# Reshaping a nanobody against a truncated hemoglobin

The target is a group I truncated hemoglobin from an uncultured Roseobacter species, and the binder is a 121-residue nanobody. All structures and binding outcomes here are predictions from modelled interfaces, not measurements.

Target sequence: MSSTFQKYGGFGAVSRVVLSFYEKVLDSDIVGHHFDGVDMPPLMDHQTKFVSALMGGPHAMTDDRLAHVHHALEITVAEFEEIVGLLSEAMREHGMAEADIRQVARDFEARRGFILRPGVQ

Starting nanobody: QVQLQESGGGVVGPGGSLRLACAFSGRISSNFVFAWFRQTPGEERDFVAAISRSSGSTSYGDFVEGRFTITRDNAKNTVNLQMNFLKPEDTADYYCAAFEAYPWNVKYEYWGQGTQVTVSS

This is the structural model for those sequences.
């Protein structure tokens, strides 16, 4: 049974979604500051692999032991929700069906414990 | 790319203290998180502590129990781990690491060569 990744055209399609997502992230007053000074071309490749994995594509997810490292960023609930929303908007703009967008958002939501420090509201 | 060099390891009695240092060189952006991990033979690396380069916010492994303090000096590109009240179970190779971290994943990991800490019983 094909994944959302295969359904929508693999890495090529995902990279176009990631470009749109990233443009939204950089323009966001809520999360954009996390990307100040970031070298963009290597980031695009890495983000394409990450989103591909969320869509059921080939890519290993980050080791759970690194969650503690990530928690030092002190990502807030508002920032997390903004990120999920912007990714959903990018997917919608590229013609993904709402059911598929919701599934990718659920898979992203499953990473809440990796992204947010325990107990954050 | 980033290079890391640890120093400060050694031998100490139970209840003693050591201060580990890590010097970084290369391109470091604001979204870096610096960390210490430790490893005993045959085990996976355990998270010890992390500190955000930009905010200075910290995260600690549960076994630390308030005994270790991570600090950074962005001007010198150094990170230190003050280890107090050392126990025999703290004996390990200690590795400093640098992570290019984003709100939803860790992109790159850079690791030092390690420095041995031995707590004699």
């Amino acid at each position: 049974m094909s994944s959302t990744f295969q359904k929508y055209g693999g890495f090529g399609a995902v990279s176009r979604v990631v470009l749109s997502f990233y443009e939204k992230v950089l323009d966001s007053d809520i999360v954009g500051h996390h990307f100040d000074g970031v070298d963009m071309p290597p980031l695009m490749d890495h983000q394409t692999k990450f989103v591909s994995a969320l869509m059921g594509g080939p890519h290993a997810m980050t080791d759970d032991r690194l969650a503690h490292v990530h928690h030092a960023l002190e990502i807030t609930v508002a920032e997390f929700e903004e990120i999920v929303g912007l990714l959903s908007e990018a997917m919608r703009e590229h013609g993904m069906a709402e059911a598929d967008i919701r599934q990718v958002a659920r898979d992203f939501e499953a990473r809440r414990g990796f992204i947010l420090r325990p107990g954050v509201q | 790319q980033v290079q890391l060099q640890e120093s400060g390891g050694g031998v100490v009695g139970p209840g003693g203290s050591l201060r580990l240092a890590c010097a970084f060189s290369g391109r470091i952006s604001s979204n870096f998180v610096f960390a210490w991990f430790r490893q005993t033979p045959g085990e996976e690396r355990d998270f010890v502590a992390a500190i955000s380069r930009s905010s200075g916010s910290t995260s600690y492994g549960d076994f630390v129990e308030g005994r270790f303090t991570i600090t950074r000096d962005n001007a010198k590109n150094t990170v230190n781990l003050q280890m107090n009240f050392l126990k025999p179970e703290d004996t390990a190779d200690y590795y400093c690491a640098a992570f290019e971290a984003y709100p939803w994943n860790v992109k790159y990991e850079y690791w030092g060569q390690g420095t041995q800490v031995t707590v004699s019983s």

Residues are numbered sequentially along each chain, not by an antibody scheme.

In the starting model, the nanobody's CDR3 loop reaches in among the target's helices. Its Trp104 lies among hydrophobic target residues including Phe21, Phe35, Phe50 and Phe108, while the neighbouring backbone hydrogen-bonds to target His70. The binder's Val33, Phe37, Phe47 and Phe99 gather around target Val69. CDR1 meets the target loop from Asp36 to Asp39, and CDR2 lies near target Ala72 and Glu74.

Each mutant is compared with the parent sequence, the best design up to that point. Changes always refer to the binder.

## S52Q+V106D

Does S52Q+V106D make the modelled association less stable?

Result: Yes, it becomes less stable, and the parent stays. Ser52 in CDR2 only grazes target Ala72, while the backbone of Val106 in CDR3 hydrogen-bonds to target His46. The mutant has no reliable pose. Replacing a hydrophobic side chain with a charged one may be costly here, but the two changes cannot be separated.

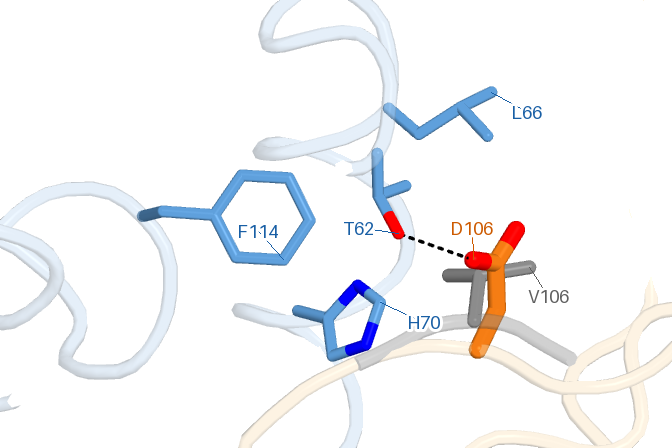
V106D near target Thr62, Leu66, His70 and Phe114, with the old side chain gray, the new one orange and target residues blue. Dashes in these pictures mark polar contacts in a single prediction; the text counts only contacts that most of the models share.

## F99M+V106G

Is predicted binding gained or reduced with F99M+V106G?

Result: Greatly reduced, so neither change is kept. In the parent, Phe99 of CDR3 rests against target Leu66 and Val69. Methionine replaces its flat ring with a flexible chain, and glycine could loosen the loop further. That explanation is tentative, since the mutant's placement is uncertain.

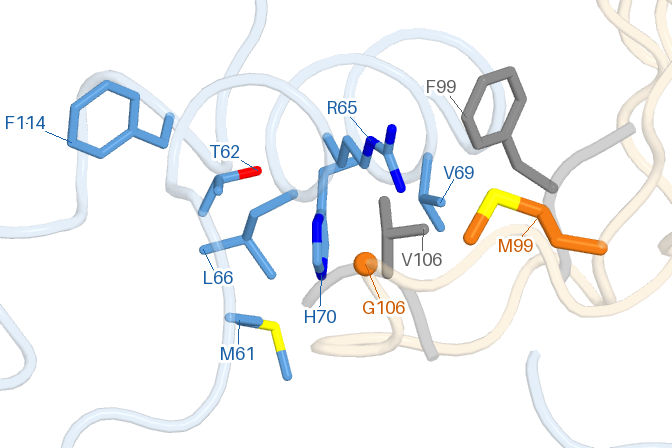
F99M+V106G with target Arg65, Leu66, Val69 and His70.

## N105K

What is the predicted impact of N105K on binding strength?

Result: It decreases, and the change is dropped. Asn105 in CDR3 lies against target His46 and Phe50, with a backbone hydrogen bond to His70. No dependable pose emerges with lysine. A long, positive side chain may be unwelcome so near target Arg111.

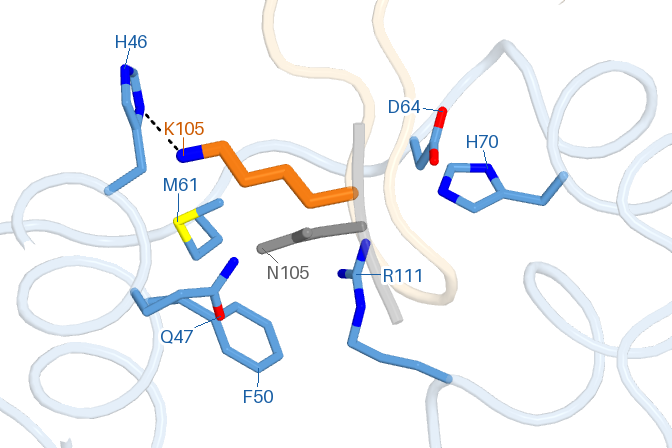
N105K among target His46, Phe50, His70 and Arg111.

## N31V

Does N31V favour or disfavour binding in the model?

Result: Neither, it seems, and the parent stays. Asn31 in CDR1 touches target Val38, whereas valine finds no lasting partner. The binder's Phe32 instead meets target Phe35 and Val38, while its Ser30 loses a hydrogen bond to target Asp36. These shifts may roughly cancel.

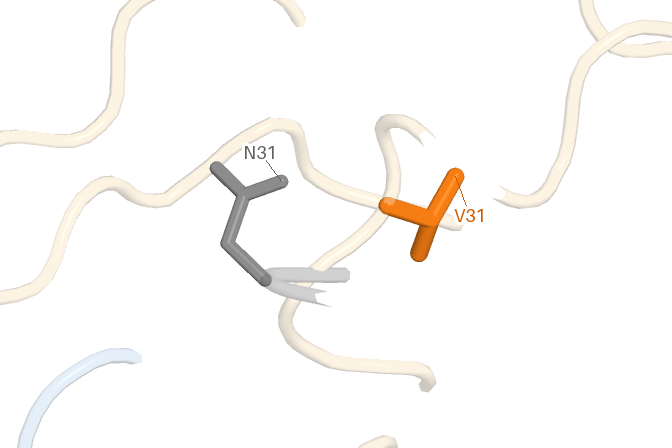
N31V with the old binder laid onto the new pose and no target residue close enough to draw.

## F99Y+E109A

Does the F99Y+E109A mutant gain or lose predicted affinity?

Result: Neither; it is about the same, and the mutant is set aside. Tyrosine keeps the aromatic ring and its contacts with target Leu66 and Val69. Glu109, also in CDR3, only brushes target Leu66, so alanine probably gives up little by losing touch.

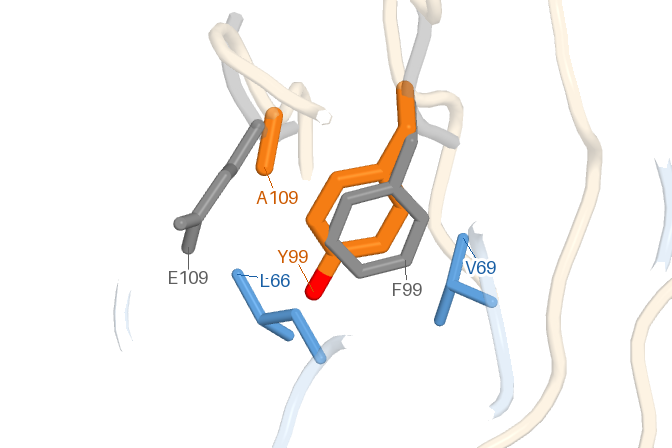
F99Y+E109A beside target Leu66 and Val69.

## N31I+F99M

Were the binder to carry N31I+F99M, how would it be expected to fare?

Result: Likely far worse than the parent, which stays. With no trustworthy pose, the contacts of position 31 with target Val38 and position 99 with target Leu66 and Val69 cannot be followed. F99M is the stronger suspect, as it appears in both steep declines while the similar N31V is tolerated, but it is not tested alone.

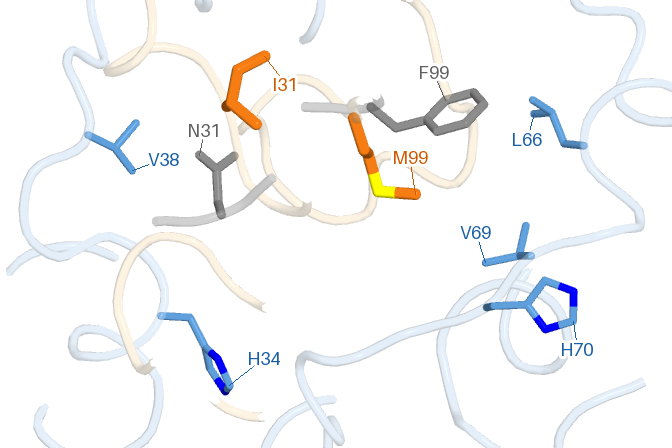
N31I+F99M with target Val38, Leu66 and Val69.

## S59G

Does S59G destabilise the predicted complex?

Result: No, stability is about the same, and serine is retained. Ser59 in CDR2 hydrogen-bonds to the backbone of target His68, while glycine makes only slight contact with target Arg117. The bond appears dispensable, perhaps because water can replace it.

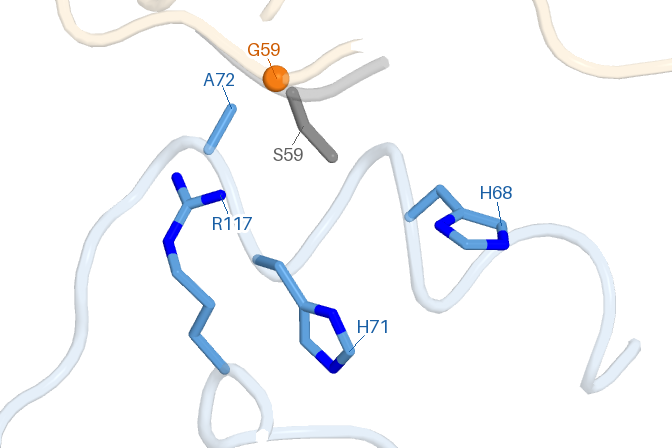
S59G near target His68, His71, Ala72 and Arg117.

## V33T

Is modelled binding gained or reduced with V33T?

Result: Reduced, so valine stays. Val33 in CDR1 nestles against target Val69 and Leu73. Threonine is nearly the same shape but swaps a methyl group for a hydroxyl, and the mutant cannot be placed with confidence. The likely lesson is that this greasy patch offers a polar group little in return for shedding water.

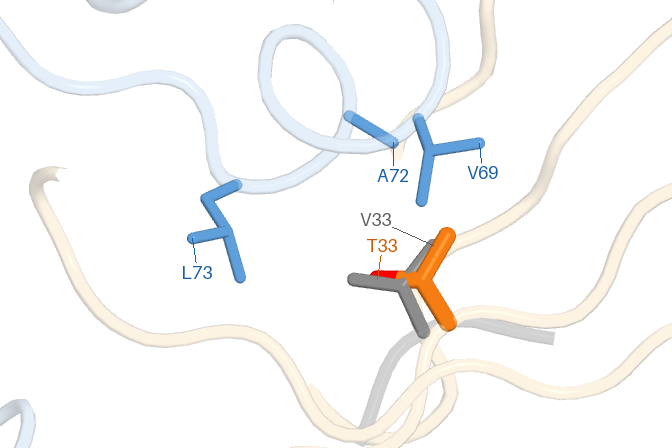
V33T beside target Val69, Ala72 and Leu73.

## Y102T

How does Y102T affect predicted binding strength?

Result: It increases, and this mutant becomes the parent sequence. Tyr102 in CDR3 lies against target Phe35, Val38 and Leu43. In this model threonine gives up those contacts but keeps the backbone hydrogen bond to target His70. The contacts do not explain the gain, though a smaller side chain may relieve crowding.

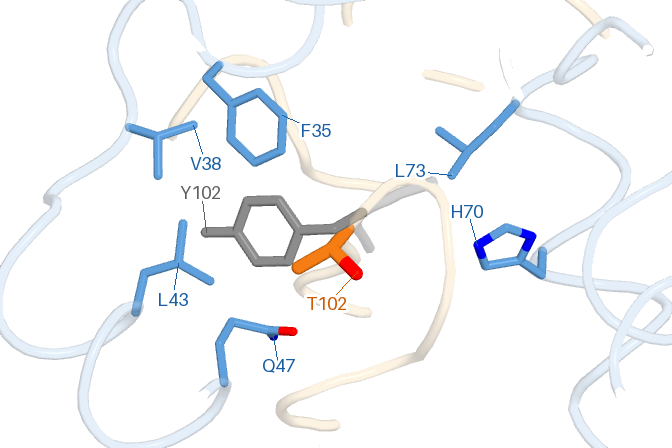
Y102T among target Phe35, Val38, Leu43 and His70.

## T102L

Is T102L predicted to favour binding or disfavour it?

Result: Neither, it seems, so threonine stays. Leucine keeps the backbone bond to target His70 and adds contacts with target Phe35, Leu43 and Gln47, to no net benefit. The site apparently accepts either a polar or a hydrophobic side chain smaller than tyrosine.

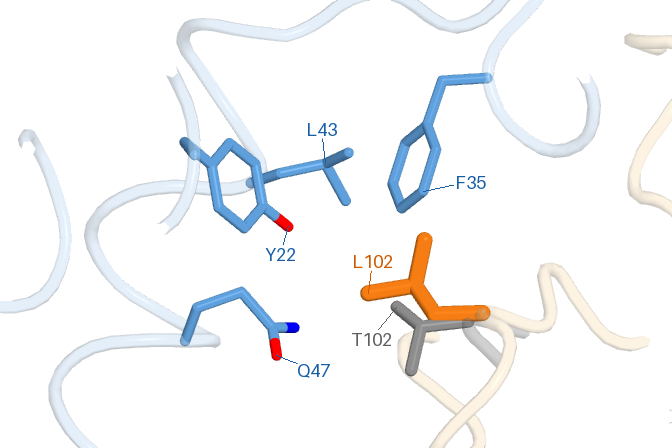
T102L with target Tyr22, Phe35, Leu43 and Gln47.

## R27W+N31D

Does the R27W+N31D mutant gain or lose computed affinity?

Result: Neither; it is essentially unchanged, and the parent stays. Both changes lie in CDR1. Arg27 forms a salt bridge with target Asp39, whereas tryptophan makes no persistent contact. Asp31 touches target Val38 just as asparagine does. The salt bridge seems to contribute little.

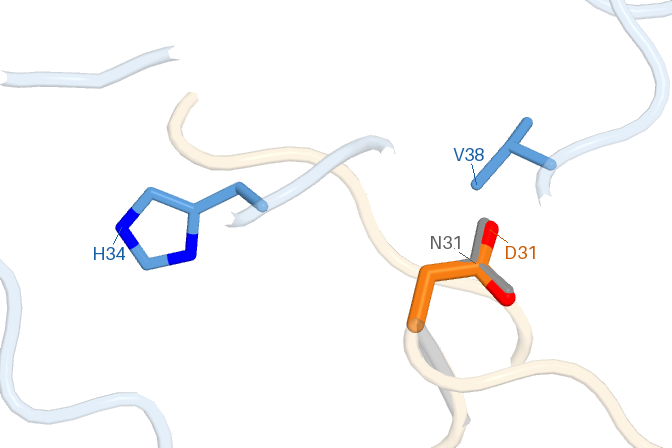
N31D near target His34 and Val38.

## S59Y+F99P

With S59Y+F99P, how would the binder be expected to compare with its parent?

Result: Likely worse, so both changes are discarded. Tyr59 trades serine's bond to the target His68 backbone for one to His71, and also lies against target Ala72 and Arg117. Pro99, however, loses target Leu66 and hardly reaches Val69, and the binder's Pro103 loses its backbone bond to target His70. Losing the ring and constraining CDR3 may outweigh the new CDR2 contacts.

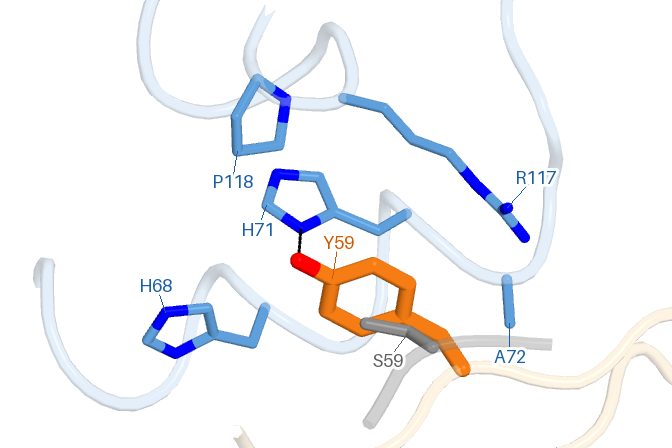
S59Y beside target His68, His71, Ala72 and Arg117.

## S52R+F99L

Does S52R+F99L make the computed association less stable?

Result: Yes, and the parent is retained. Where Ser52 only skims target Ala72 and Leu73, arginine hydrogen-bonds to target His34 and the Leu73 backbone. Leu99 still meets target Leu66 and Val69. The contacts give no clear cause, although leucine may cover that patch less well than a flat ring.

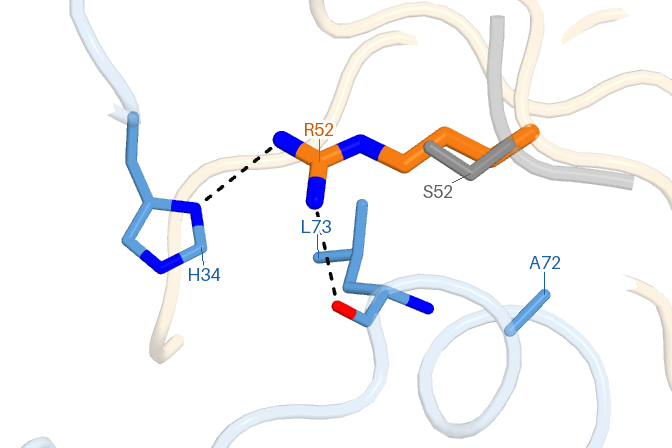
S52R with target His34, Ala72 and Leu73.

## S52N+F99L

Is predicted binding gained or reduced with S52N+F99L?

Result: Reduced, and neither change is carried forward. Asn52 adds a hydrogen bond to the backbone of target Ala72, and Leu99 again keeps phenylalanine's partners. Meanwhile, CDR1 loses contacts with target Asp36, Val38 and Asp39. The shared F99L could explain both declines, but so could enlarging Ser52.

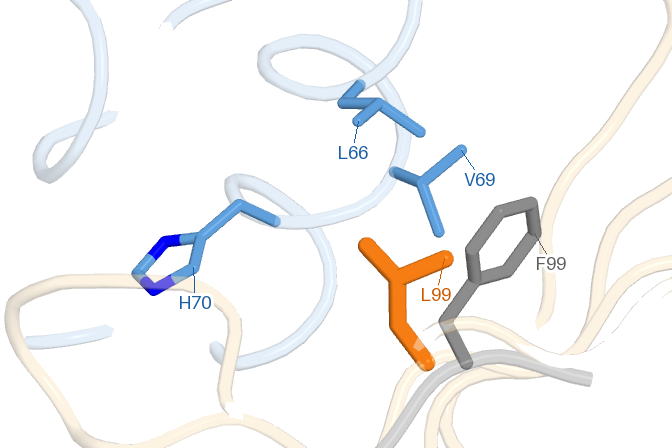
F99L beside target Leu66, Val69 and His70.

## T102S+W104S

What does T102S+W104S do to modelled binding strength?

Result: It decreases, and the parent stays. Trp104 fills a pocket lined by target Phe21, Tyr22, Phe35, Phe50, Ile83, Phe108 and Ile115, and hydrogen-bonds to Gln47. Ser104 reaches only Phe50 and Phe108. Ser102 keeps its backbone bond and gains a bond to target Gln47, which probably cannot compensate for a largely emptied pocket.

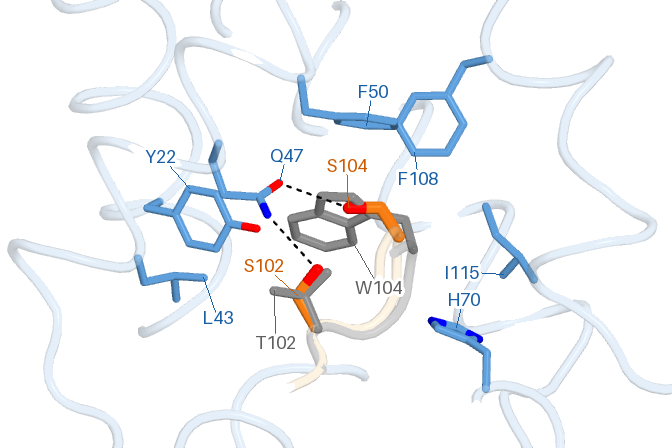
T102S+W104S among target Tyr22, Gln47, Phe50, Phe108 and Ile115.

## S57G+Y108N

Does the model suggest that S57G+Y108N favours or disfavours binding?

Result: It favours binding, and both changes enter the parent sequence. Ser57 in CDR2 hydrogen-bonds to target Glu74, which glycine only grazes. Position 108 in CDR3 has no consistent target contact before or after. Elsewhere, the binder's Ser59 gains contact with target His71 and its Val106 with target His70, while the Arg27 salt bridge disappears. The loops may settle better, but neither change can be credited alone.

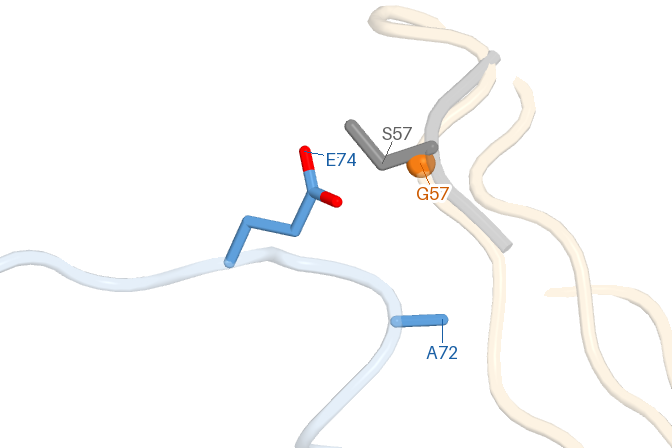
S57G near target Ala72 and Glu74.

## S29Y+W104F

Is the S29Y+W104F mutant expected to gain or lose affinity?

Result: It loses predicted affinity and is not kept. In CDR1, Tyr29 lies against target Val38 and Asp39, where serine only brushes Gly37. Phe104 stays in the pocket and reaches target Val51 and Leu87, but loses Tyr22, Phe35, Ile83, Ile115 and the hydrogen bond to Gln47. The binder's Pro103 also loses its bond to target His70. Tryptophan's larger ring system and NH donor probably suit this pocket better.

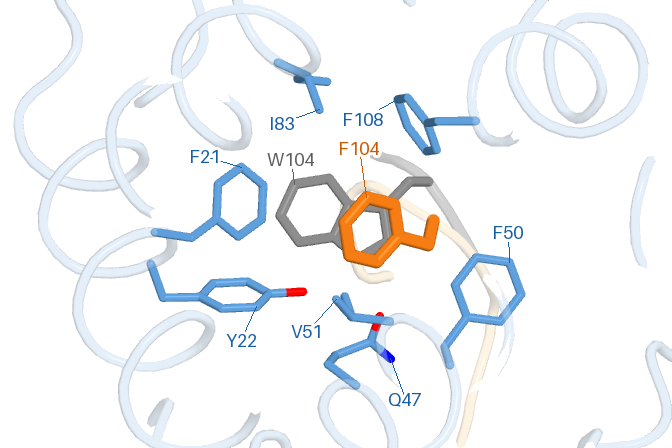
W104F among target Phe21, Tyr22, Gln47, Phe50 and Phe108.

## N105D+K107Y

Were the binder to carry N105D+K107Y, how would it fare in the prediction?

Result: Likely better than the parent, and both CDR3 changes are kept. Asp105 retains asparagine's contact with target Phe50 and adds a hydrogen bond to target Thr62 and a salt bridge with target Arg111. Tyr107 lies against target Leu43 and His46, as lysine does. Together with the decline for N105K, this suggests that position 105 prefers a negative charge, though tyrosine may contribute too.

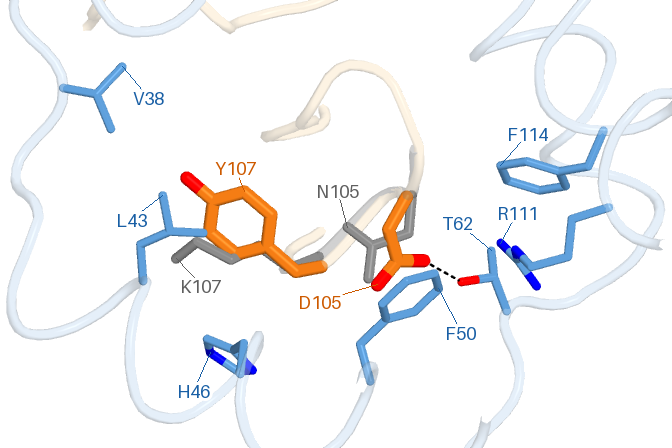
N105D+K107Y with target Leu43, His46, Phe50, Thr62 and Arg111.

## The resulting design

The best design overall carries S57G+Y102T+N105D+K107Y+Y108N. It is predicted to bind far better than the starting nanobody, with a confidently modelled interface.

Its sequence: QVQLQESGGGVVGPGGSLRLACAFSGRISSNFVFAWFRQTPGEERDFVAAISRSSGGTSYGDFVEGRFTITRDNAKNTVNLQMNFLKPEDTADYYCAAFEATPWDVYNEYWGQGTQVTVSS

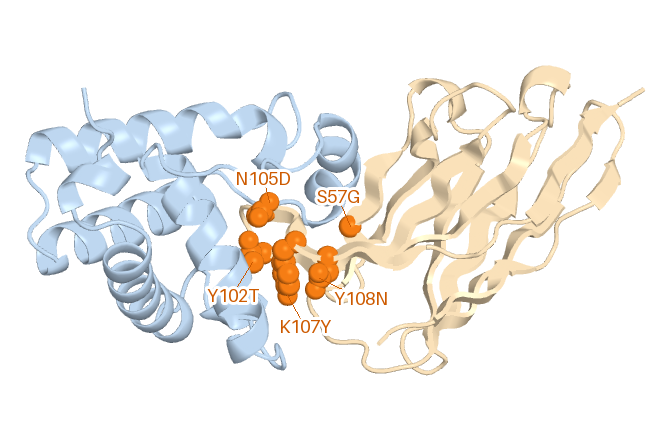
The whole final complex, with the target pale blue, the binder pale orange and side chains that differ from the start as orange spheres.

## What does this target want from a binder?

The predictions favour an interface carried by CDR3. Tryptophan at binder position 104 fills the target's aromatic pocket and bonds to Gln47, while the backbone at 102 and 103 holds target His70. Threonine or leucine suits 102 better than tyrosine. Aspartate at 105 complements target Arg111, accompanied by tyrosine at 107 against target Leu43 and His46.

Over target Leu66, Val69 and Leu73, the predictions favour valine at binder position 33 and phenylalanine or tyrosine at 99. The polar contacts of binder positions 27, 57 and 59 appear expendable, and 31 accepts valine or aspartate.

The models argue against lysine at 105 and threonine at 33. Evidence from paired changes also cautions against shrinking Trp104, removing the ring at 99, enlarging Ser52, or replacing Val106 with aspartate or glycine. Extra contacts at the edges do not appear to make up for disturbing the hydrophobic centre.